The surface this nanobody covers is a helical patch, edged by loops, where greasy side chains lie beside polar and charged ones. It belongs to a GBF1-like tetratricopeptide repeats domain-containing protein from Ranunculales. All structures and binding effects described here are computed predictions, and none is an experimental finding.

Target sequence: MVVFTLLDDLLEISQSHSTKDYHNIEGTLVLAMMLLSKVFLQILHDLSQLATFCKLWLGVLTRMEKYMKAKIKGKRSEKLQHLVPELLKSTLFVMKARGVLIPRSALGGDSLWELMWLHVNNINPSLQCEVFPNLDYVNV

Starting nanobody: QVQLVESGGGLVQAEGSLRLSCLVSGDVPSNVILGWYRQAPGKQREFVARIFTGGYISYADSVRGRFTISKDNSKKTLYLQMGSLQPEDTAVYYCRLLTRKEYWGQGTQVTVSS

In silico complex, binder last:
């Protein structure tokens, strides 16, 4: 997904020795996270039809965690630390309300959903397994 | 580095019980998934039970109601209480820890006789 490449490039630039102001860099990363969630949810139905949907969702979770933990010029961002947990919560709420199925093996053989759970728990522990396992799943 | 050491395997008669232990040592992250897997001769390793940080538990259908997974954080030990054992439960049982990296123990043999 081209969006993931852009997000990764933005994060790499933010962690380099840039002459750009801390607040400008932080504002760019905040905007990037808000746009990621908005675009994902706007095309969610189409994305959910793809065989690669679980991998795409894992990609979103990976970038959310990376951004939340990012250091800008050696400093952690309080804005990202507050934004990303709430953004994940609202994104999951919308996914559940729209009946989007997140694939999970009933027998526990698919490590993709374990990795999803680990990311969710790292980002927002209040969303632990009681929220995540209540989502409907389609095998991929 | 994380190390996992299983114990508690052995020979038991059908309908018997065993408790497996897995001692977890090393620098263990706080957000992990701990579990038990088993491998019978000539078969692929299969999932038995897992416990998530926060306490959510899932079981394979073949062991649900007979096996209980638990952990004691103070002893850094994962347990598998196995009841109503049958000959088909015969296998090497492995402890697994998942975080960013996957760790396995050496396994402990469980043999259930008729």
């Amino acid at each position: 997904m081209v969006v993931f490449t852009l997000l990764d490039d933005l994060l790499e630039i933010s962690q380099s020795h840039s002459t750009k102001d801390y607040h400008n860099i932080e504002g760019t990363l905040v905007l990037a996270m808000m746009l990621l969630s908005k675009v994902f949810l706007q095309i969610l139905h189409d994305l959910s039809q793809l065989a690669t949907f679980c991998k795409l969702w894992l990609g979103v979770l990976t970038r959310m965690e990376k951004y939340m933990k990012a250091k800008i010029k050696g400093k952690r961002s309080e804005k990202l630390q507050h934004l990303v947990p709430e953004l994940l919560k609202s994104t999951l709420f919308v996914m559940k309300a729209r009946g989007v199925l997140i694939p999970r093996s009933a027998l526990g053989g698919d490590s993709l959903w374990e990795l999803m759970w680990l990311h969710v728990n790292n980002i927002n522990p209040s969303l632990q397994c009681e929220v995540f396992p209540n989502l409907d799943y389609v095998n991929v | 580095q994380v190390q996992l050491v299983e114990s508690g395997g052995g020979l038991v008669q059908a309908e018997g019980s065993l408790r497996l232990s897995c001692l977890v040592s090393g620098d263990v992250p706080s957000n992990v998934i701990l579990g038990w897997y088993r491998q019978a001769p000539g078969k692929q390793r299969e999932f038995v039970a897992r416990i998530f940080t926060g306490g959510y538990i899932s079981y394979a259908d073949s062991v649900r109601g007979r096996f209980t997974i638990s952990k004691d954080n103070s002893k850094k030990t994962l347990y598998l209480q196995m009841g109503s054992l049958q000959p088909e439960d015969t296998a090497v049982y492995y402890c697994r820890l998942l975080t960013r990296k996957e760790y396995w123990g050496q396994g402990t043999q469980v043999t259930v006789s008729s």

Numbering runs sequentially along each chain, without an antibody scheme. Of the binder's three recognition loops, CDR1 initially rests against target Trp117, Leu118, Asn121 and Asn122, while CDR2 and CDR3 each send an arginine to target Glu114. Every swap is made in the binder, on the best design so far, called the parent.

## Trial 1: Positions 50 and 54

What does p.Arg50Lys/p.Gly54Ile do in CDR2?

Result: The modelled interaction gets much weaker. In the parent, Arg50 forms a salt bridge with target Glu114 and hydrogen-bonds to the backbone of target Gly108, while Gly54 grazes target Gln128. The variant cannot be placed reliably, and neither swap can be singled out.

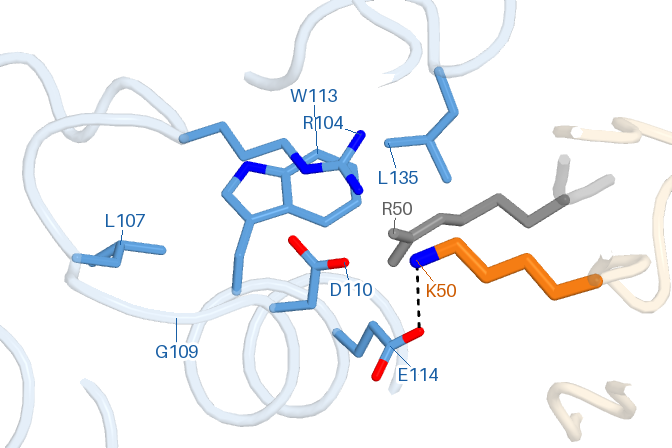
The p.Arg50Lys swap near target Asp110, Trp113 and Glu114, with the old side chain gray, the new one orange and target residues blue. Dashes in these pictures mark polar contacts in a single prediction; the discussion ignores those that don't recur across predictions.

## Trial 2: Position 96

How does p.Arg96Ala fare in CDR3?

Result: It is predicted to be very harmful, leaving no dependable model of the complex. Alanine cannot replace the salt bridge from Arg96 to target Glu114, which suggests that this charge pair is an anchor.

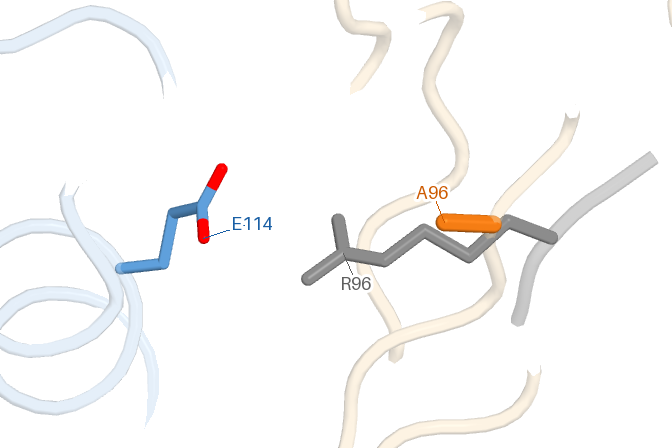
The p.Arg96Ala swap beside target Glu114.

## Trial 3: Positions 50 and 54

What follows from p.Arg50Ser/p.Gly54Trp?

Result: Predicted binding falls sharply, and the binder's placement becomes uncertain. Serine lacks the reach and charge that Arg50 offers target Glu114. Alternatively, CDR2 may not accommodate bulk in place of Gly54, a possibility that also fits trial 1.

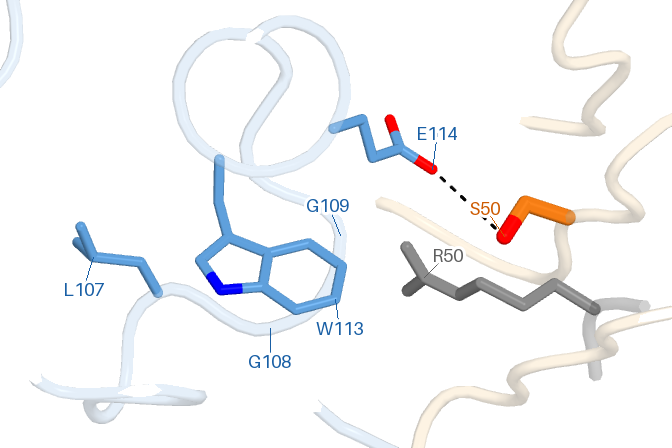
The p.Arg50Ser swap near target Gly108, Trp113 and Glu114.

## Trial 4: Positions 56 and 58

Further along CDR2, what does p.Tyr56Pro/p.Ser58Asp change?

Result: The modelled interaction gets stronger, and this becomes the parent. Tyr56 lay against target Cys129, whereas proline meets target Leu135 and Tyr137. Ser58 had no steady partner, but aspartate pairs with target Arg104 and touches Leu135. Binder Arg50 also gains a salt bridge to target Asp110, though binder Arg100 now approaches the similarly charged target Lys69. Both nonpolar packing and charge pairing may contribute.

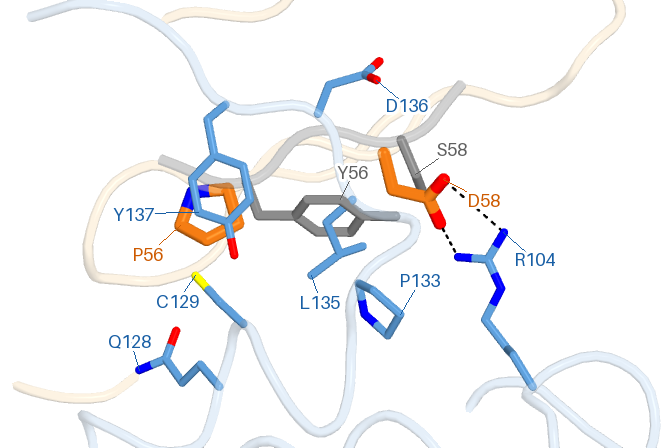
The p.Tyr56Pro/p.Ser58Asp swaps among target Arg104, Cys129, Leu135 and Tyr137.

## Trial 5: Position 100

What is the effect of p.Arg100Tyr in CDR3?

Result: Predicted binding is about the same, so the parent stays. The positive charge near target Lys69 disappears, but tyrosine finds no lasting contact. That repulsion apparently costs little.

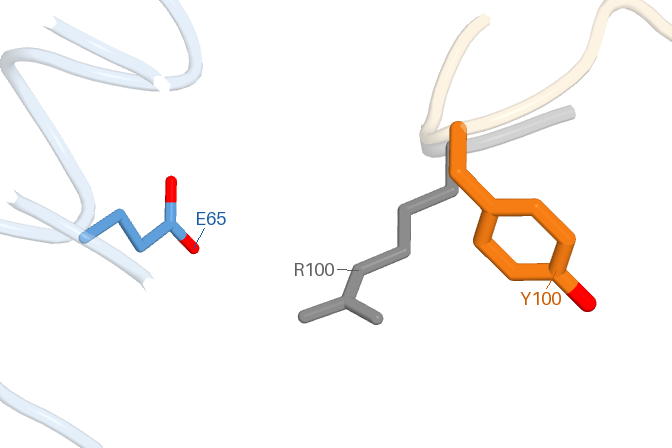
The p.Arg100Tyr swap with target Glu65.

## Trial 6: Positions 32 and 98

How does p.Val32Tyr/p.Leu98Arg, spanning CDR1 and CDR3, compare with the parent?

Result: The pair is predicted to be harmless but brings no gain and is not kept. Binder residue 32 only brushes the target either way. Leu98 lay against target Glu114 and Leu118; arginine instead forms a salt bridge with Glu114, hydrogen-bonds to target Ser111 and touches target Leu115. The contacts do not explain why these additions yield nothing.

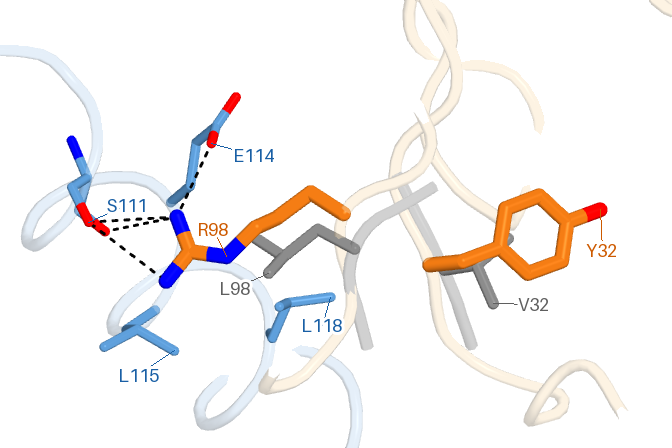
The p.Val32Tyr/p.Leu98Arg swaps with target Ser111, Glu114, Leu115 and Leu118.

## Trial 7: Positions 52 and 98

What happens with p.Phe52Ile/p.Leu98Phe, in CDR2 and CDR3?

Result: The modelled interaction becomes far weaker, with no trustworthy bound arrangement. The parent's Phe52 nestles against target Trp113, Trp117 and Leu135. Isoleucine may cover that patch poorly, or the new ring at binder position 98 may crowd target Glu114 and Leu118.

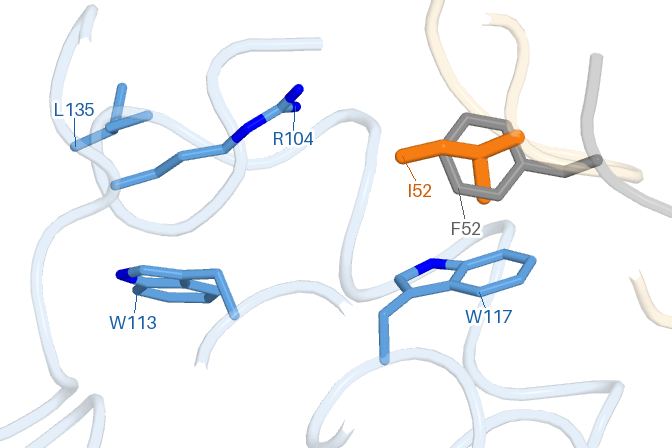
The p.Phe52Ile swap beside target Trp113, Trp117 and Leu135.

## Trial 8: Position 52

And p.Phe52Leu on its own?

Result: It is predicted to be harmful. Leucine retains contact with target Trp117 but loses Trp113 and Leu135, and binder Arg50 loses its bridge to target Asp110. Being hydrophobic seems insufficient here: spanning the patch probably takes a broad ring.

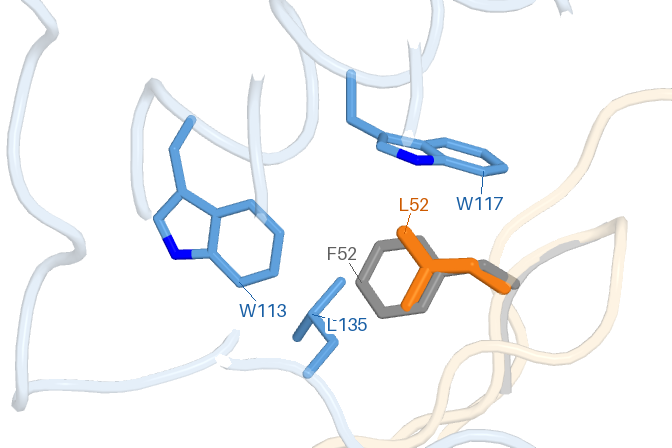
The p.Phe52Leu swap with target Trp113, Trp117 and Leu135.

## Trial 9: Positions 53, 58 and 101

What comes of p.Thr53Val/p.Asp58Ser/p.Lys101Thr, across CDR2 and CDR3?

Result: Predicted binding is much weaker. Binder residues 53 and 101 have little or no contact before or after, but Ser58 gives up the salt bridge to target Arg104. The backbone hydrogen bond between binder Ile57 and target Asp136 also goes, as does binder Phe52's contact with target Leu135. Losing aspartate is a plausible cause, though it is not isolated.

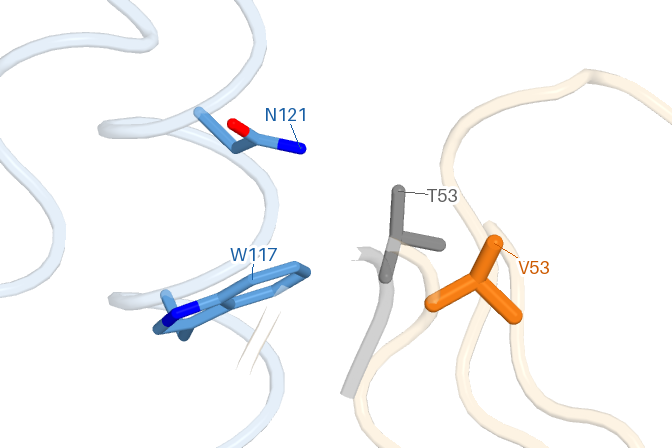
The p.Thr53Val swap near target Trp117 and Asn121.

## Trial 10: Positions 31 and 32

How does CDR1 respond to p.Asn31Val/p.Val32Ala?

Result: The modelled interaction gets weaker. Asn31 hydrogen-bonds to target Asn121, Asn122 and the Leu118 backbone. Valine still touches both asparagines, but its side chain cannot make those bonds, which may explain the loss. Ala32 remains marginal to the interface, although it could alter the loop's shape.

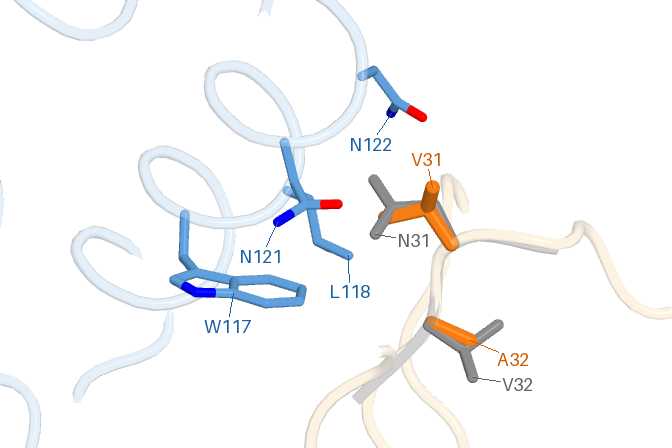
The p.Asn31Val/p.Val32Ala swaps facing target Trp117, Leu118, Asn121 and Asn122.

## Trial 11: Positions 31, 33 and 52

What does p.Asn31Asp/p.Ile33Leu/p.Phe52Glu do across CDR1 and CDR2?

Result: The combination is predicted to be very harmful, and no reliable complex emerges. Glutamate puts a charge where Phe52 met hydrophobic target residues, probably at a high cost. The other swaps may also disturb Asn31's hydrogen bonds and Ile33's fit against target Glu114, Trp117 and Leu118.

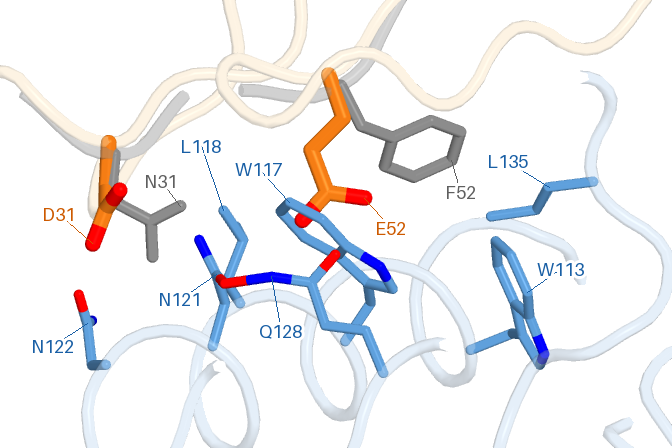
The p.Asn31Asp/p.Phe52Glu swaps, laid onto the parent's pose, near target Trp113, Trp117, Asn121 and Asn122.

## Trial 12: Positions 57, 98 and 100

Where does p.Ile57Thr/p.Leu98Arg/p.Arg100Tyr, in CDR2 and CDR3, lead?

Result: It is predicted to be helpful, and all three swaps enter the parent. Thr57 keeps the backbone bond to target Asp136 while losing isoleucine's contact with target Val138. Arg98 again engages target Ser111, Glu114 and Leu115. Tyr100 now hydrogen-bonds to target Glu65, His119 and Asn122 and lies against Leu115 and Leu118, a mixed surface suited to a ring with a polar tip. Neither CDR3 swap brought a gain in its earlier trial, so they may depend on each other or on Thr57.

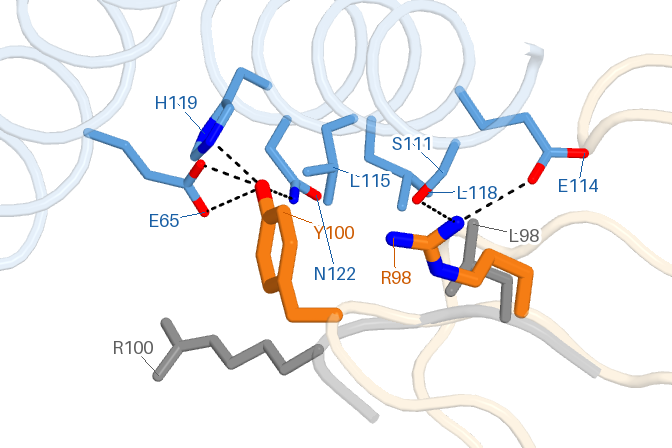
The p.Leu98Arg/p.Arg100Tyr swaps among target Glu65, Ser111, Glu114, His119 and Asn122.

## Trial 13: Position 50

What does p.Arg50Gln do in CDR2?

Result: The modelled interaction strengthens, giving a new parent. Arg50 bridged to target Asp110 and Glu114 but sat near the positive target Arg104. Glutamine instead hydrogen-bonds to the backbone of target Leu107. In the binder's framework, Tyr37 gains a bond to the target Gly109 backbone and Phe47 reaches target Leu107. With binder Arg96 and Arg98 already pairing with Glu114, a neutral residue may relieve repulsion cheaply.

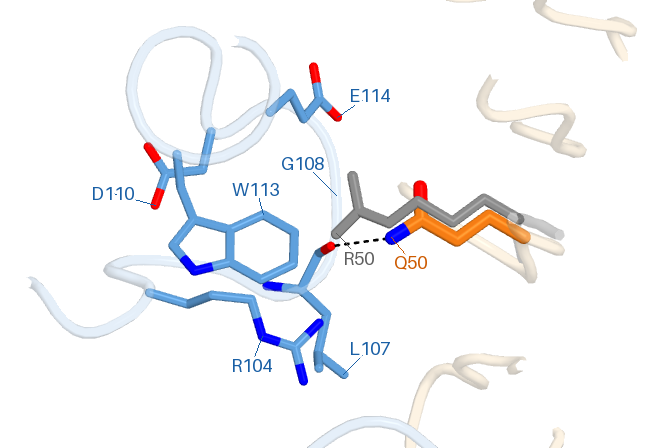
The p.Arg50Gln swap near target Arg104, Leu107, Asp110 and Glu114.

## Trial 14: Position 52

How does a different ring, p.Phe52His, perform?

Result: Predicted binding drops steeply, and the binder has no convincing placement. Histidine is aromatic but smaller and more polar than phenylalanine, so it probably suits target Trp113, Trp117 and Leu135 poorly.

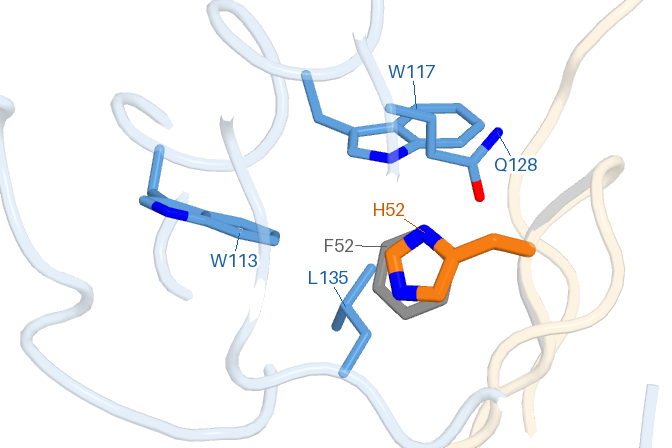
The p.Phe52His swap, laid onto the parent's pose, beside target Trp113, Trp117 and Leu135.

## Trial 15: Positions 53 and 101

What about p.Thr53Ser/p.Lys101Thr, in CDR2 and CDR3?

Result: The pair is predicted to be harmful. Binder residue 53 still only skims the surface around target Trp117, and 101 has no steady partner either way. Binder Asn31 rearranges its hydrogen bonds, but the contacts offer no clear explanation.

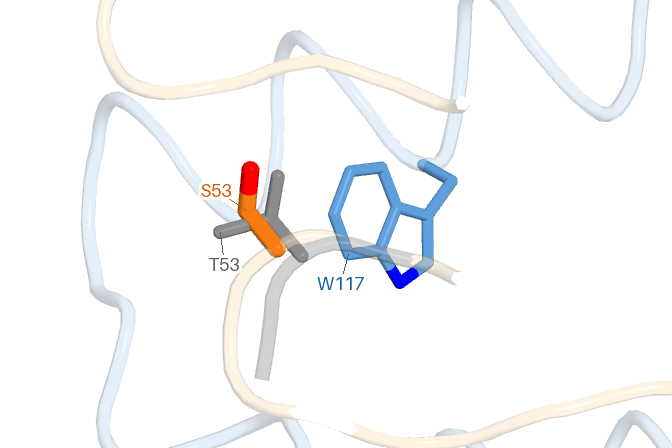
The p.Thr53Ser swap next to target Trp117.

## Trial 16: Positions 31, 55 and 58

What follows from p.Asn31Tyr/p.Gly55Thr/p.Asp58Glu, in CDR1 and CDR2?

Result: The modelled interaction weakens greatly. Tyr31 trades asparagine's hydrogen bonds for packing against target Trp117, Asn121, Asn122 and Pro125. Thr55 meets target Gln128, and Glu58 preserves the bridge to target Arg104. Binder Pro56 loses target Leu135, and binder Thr57 its backbone bond to target Asp136. Lost CDR1 bonds or a displaced CDR2 could be responsible.

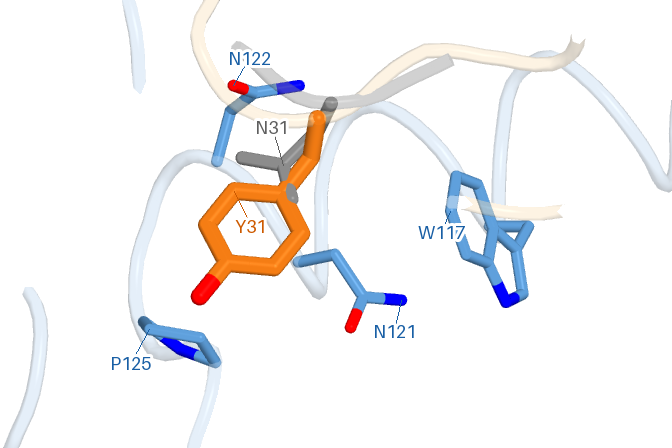
The p.Asn31Tyr swap with target Trp117, Asn121, Asn122 and Pro125.

## Trial 17: Position 32

What does p.Val32Tyr do alone in CDR1?

Result: Predicted binding is essentially unchanged, and the parent stays. Both side chains merely graze target Trp117 and Leu118, so the larger ring seems to add nothing useful.

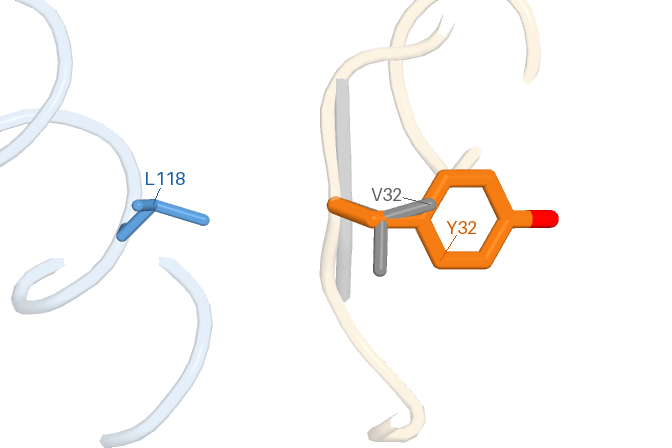
The p.Val32Tyr swap near target Leu118.

## What this target wants

The best design comes from trial 13 and carries p.Arg50Gln/p.Tyr56Pro/p.Ile57Thr/p.Ser58Asp/p.Leu98Arg/p.Arg100Tyr. Its interface is modelled with confidence, and its predicted binding is far better than the starting design's.

Final nanobody: QVQLVESGGGLVQAEGSLRLSCLVSGDVPSNVILGWYRQAPGKQREFVAQIFTGGPTDYADSVRGRFTISKDNSKKTLYLQMGSLQPEDTAVYYCRLRTYKEYWGQGTQVTVSS

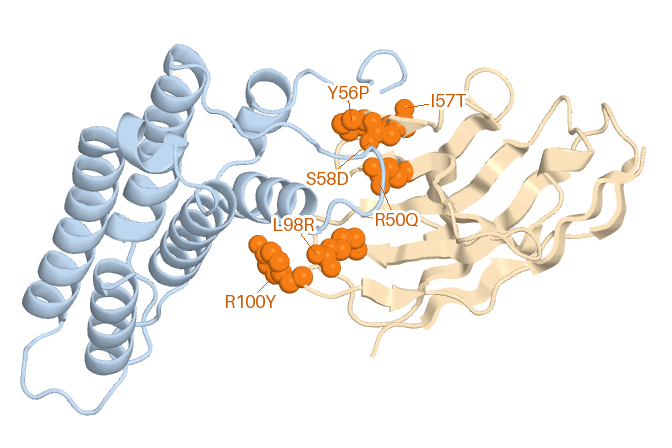
The whole final complex, with the target pale blue, the binder pale orange and side chains that differ from the start as orange spheres.

At the centre, the predictions favor a nonpolar aromatic ring, binder Phe52, against target Trp113, Trp117 and Leu135, and a positive charge, binder Arg96, at target Glu114. Along the helical surface, they favor the binder's hydrogen-bonding Asn31 and hydrophobic Ile33, plus Arg98 and Tyr100 when introduced together with Thr57.

Against the target's loops, they favor binder Pro56 for packing together with acidic Asp58 for target Arg104, and a CDR2 backbone that can bond to target Asp136. In this setting, neutral, polar glutamine is preferred to arginine at binder position 50.

The predictions argue against removing binder Arg96 or making position 52 smaller or polar. Replacing binder Asn31, Thr53 or Lys101, or enlarging Gly54 or Gly55, also looks risky, though that evidence comes only from combined swaps.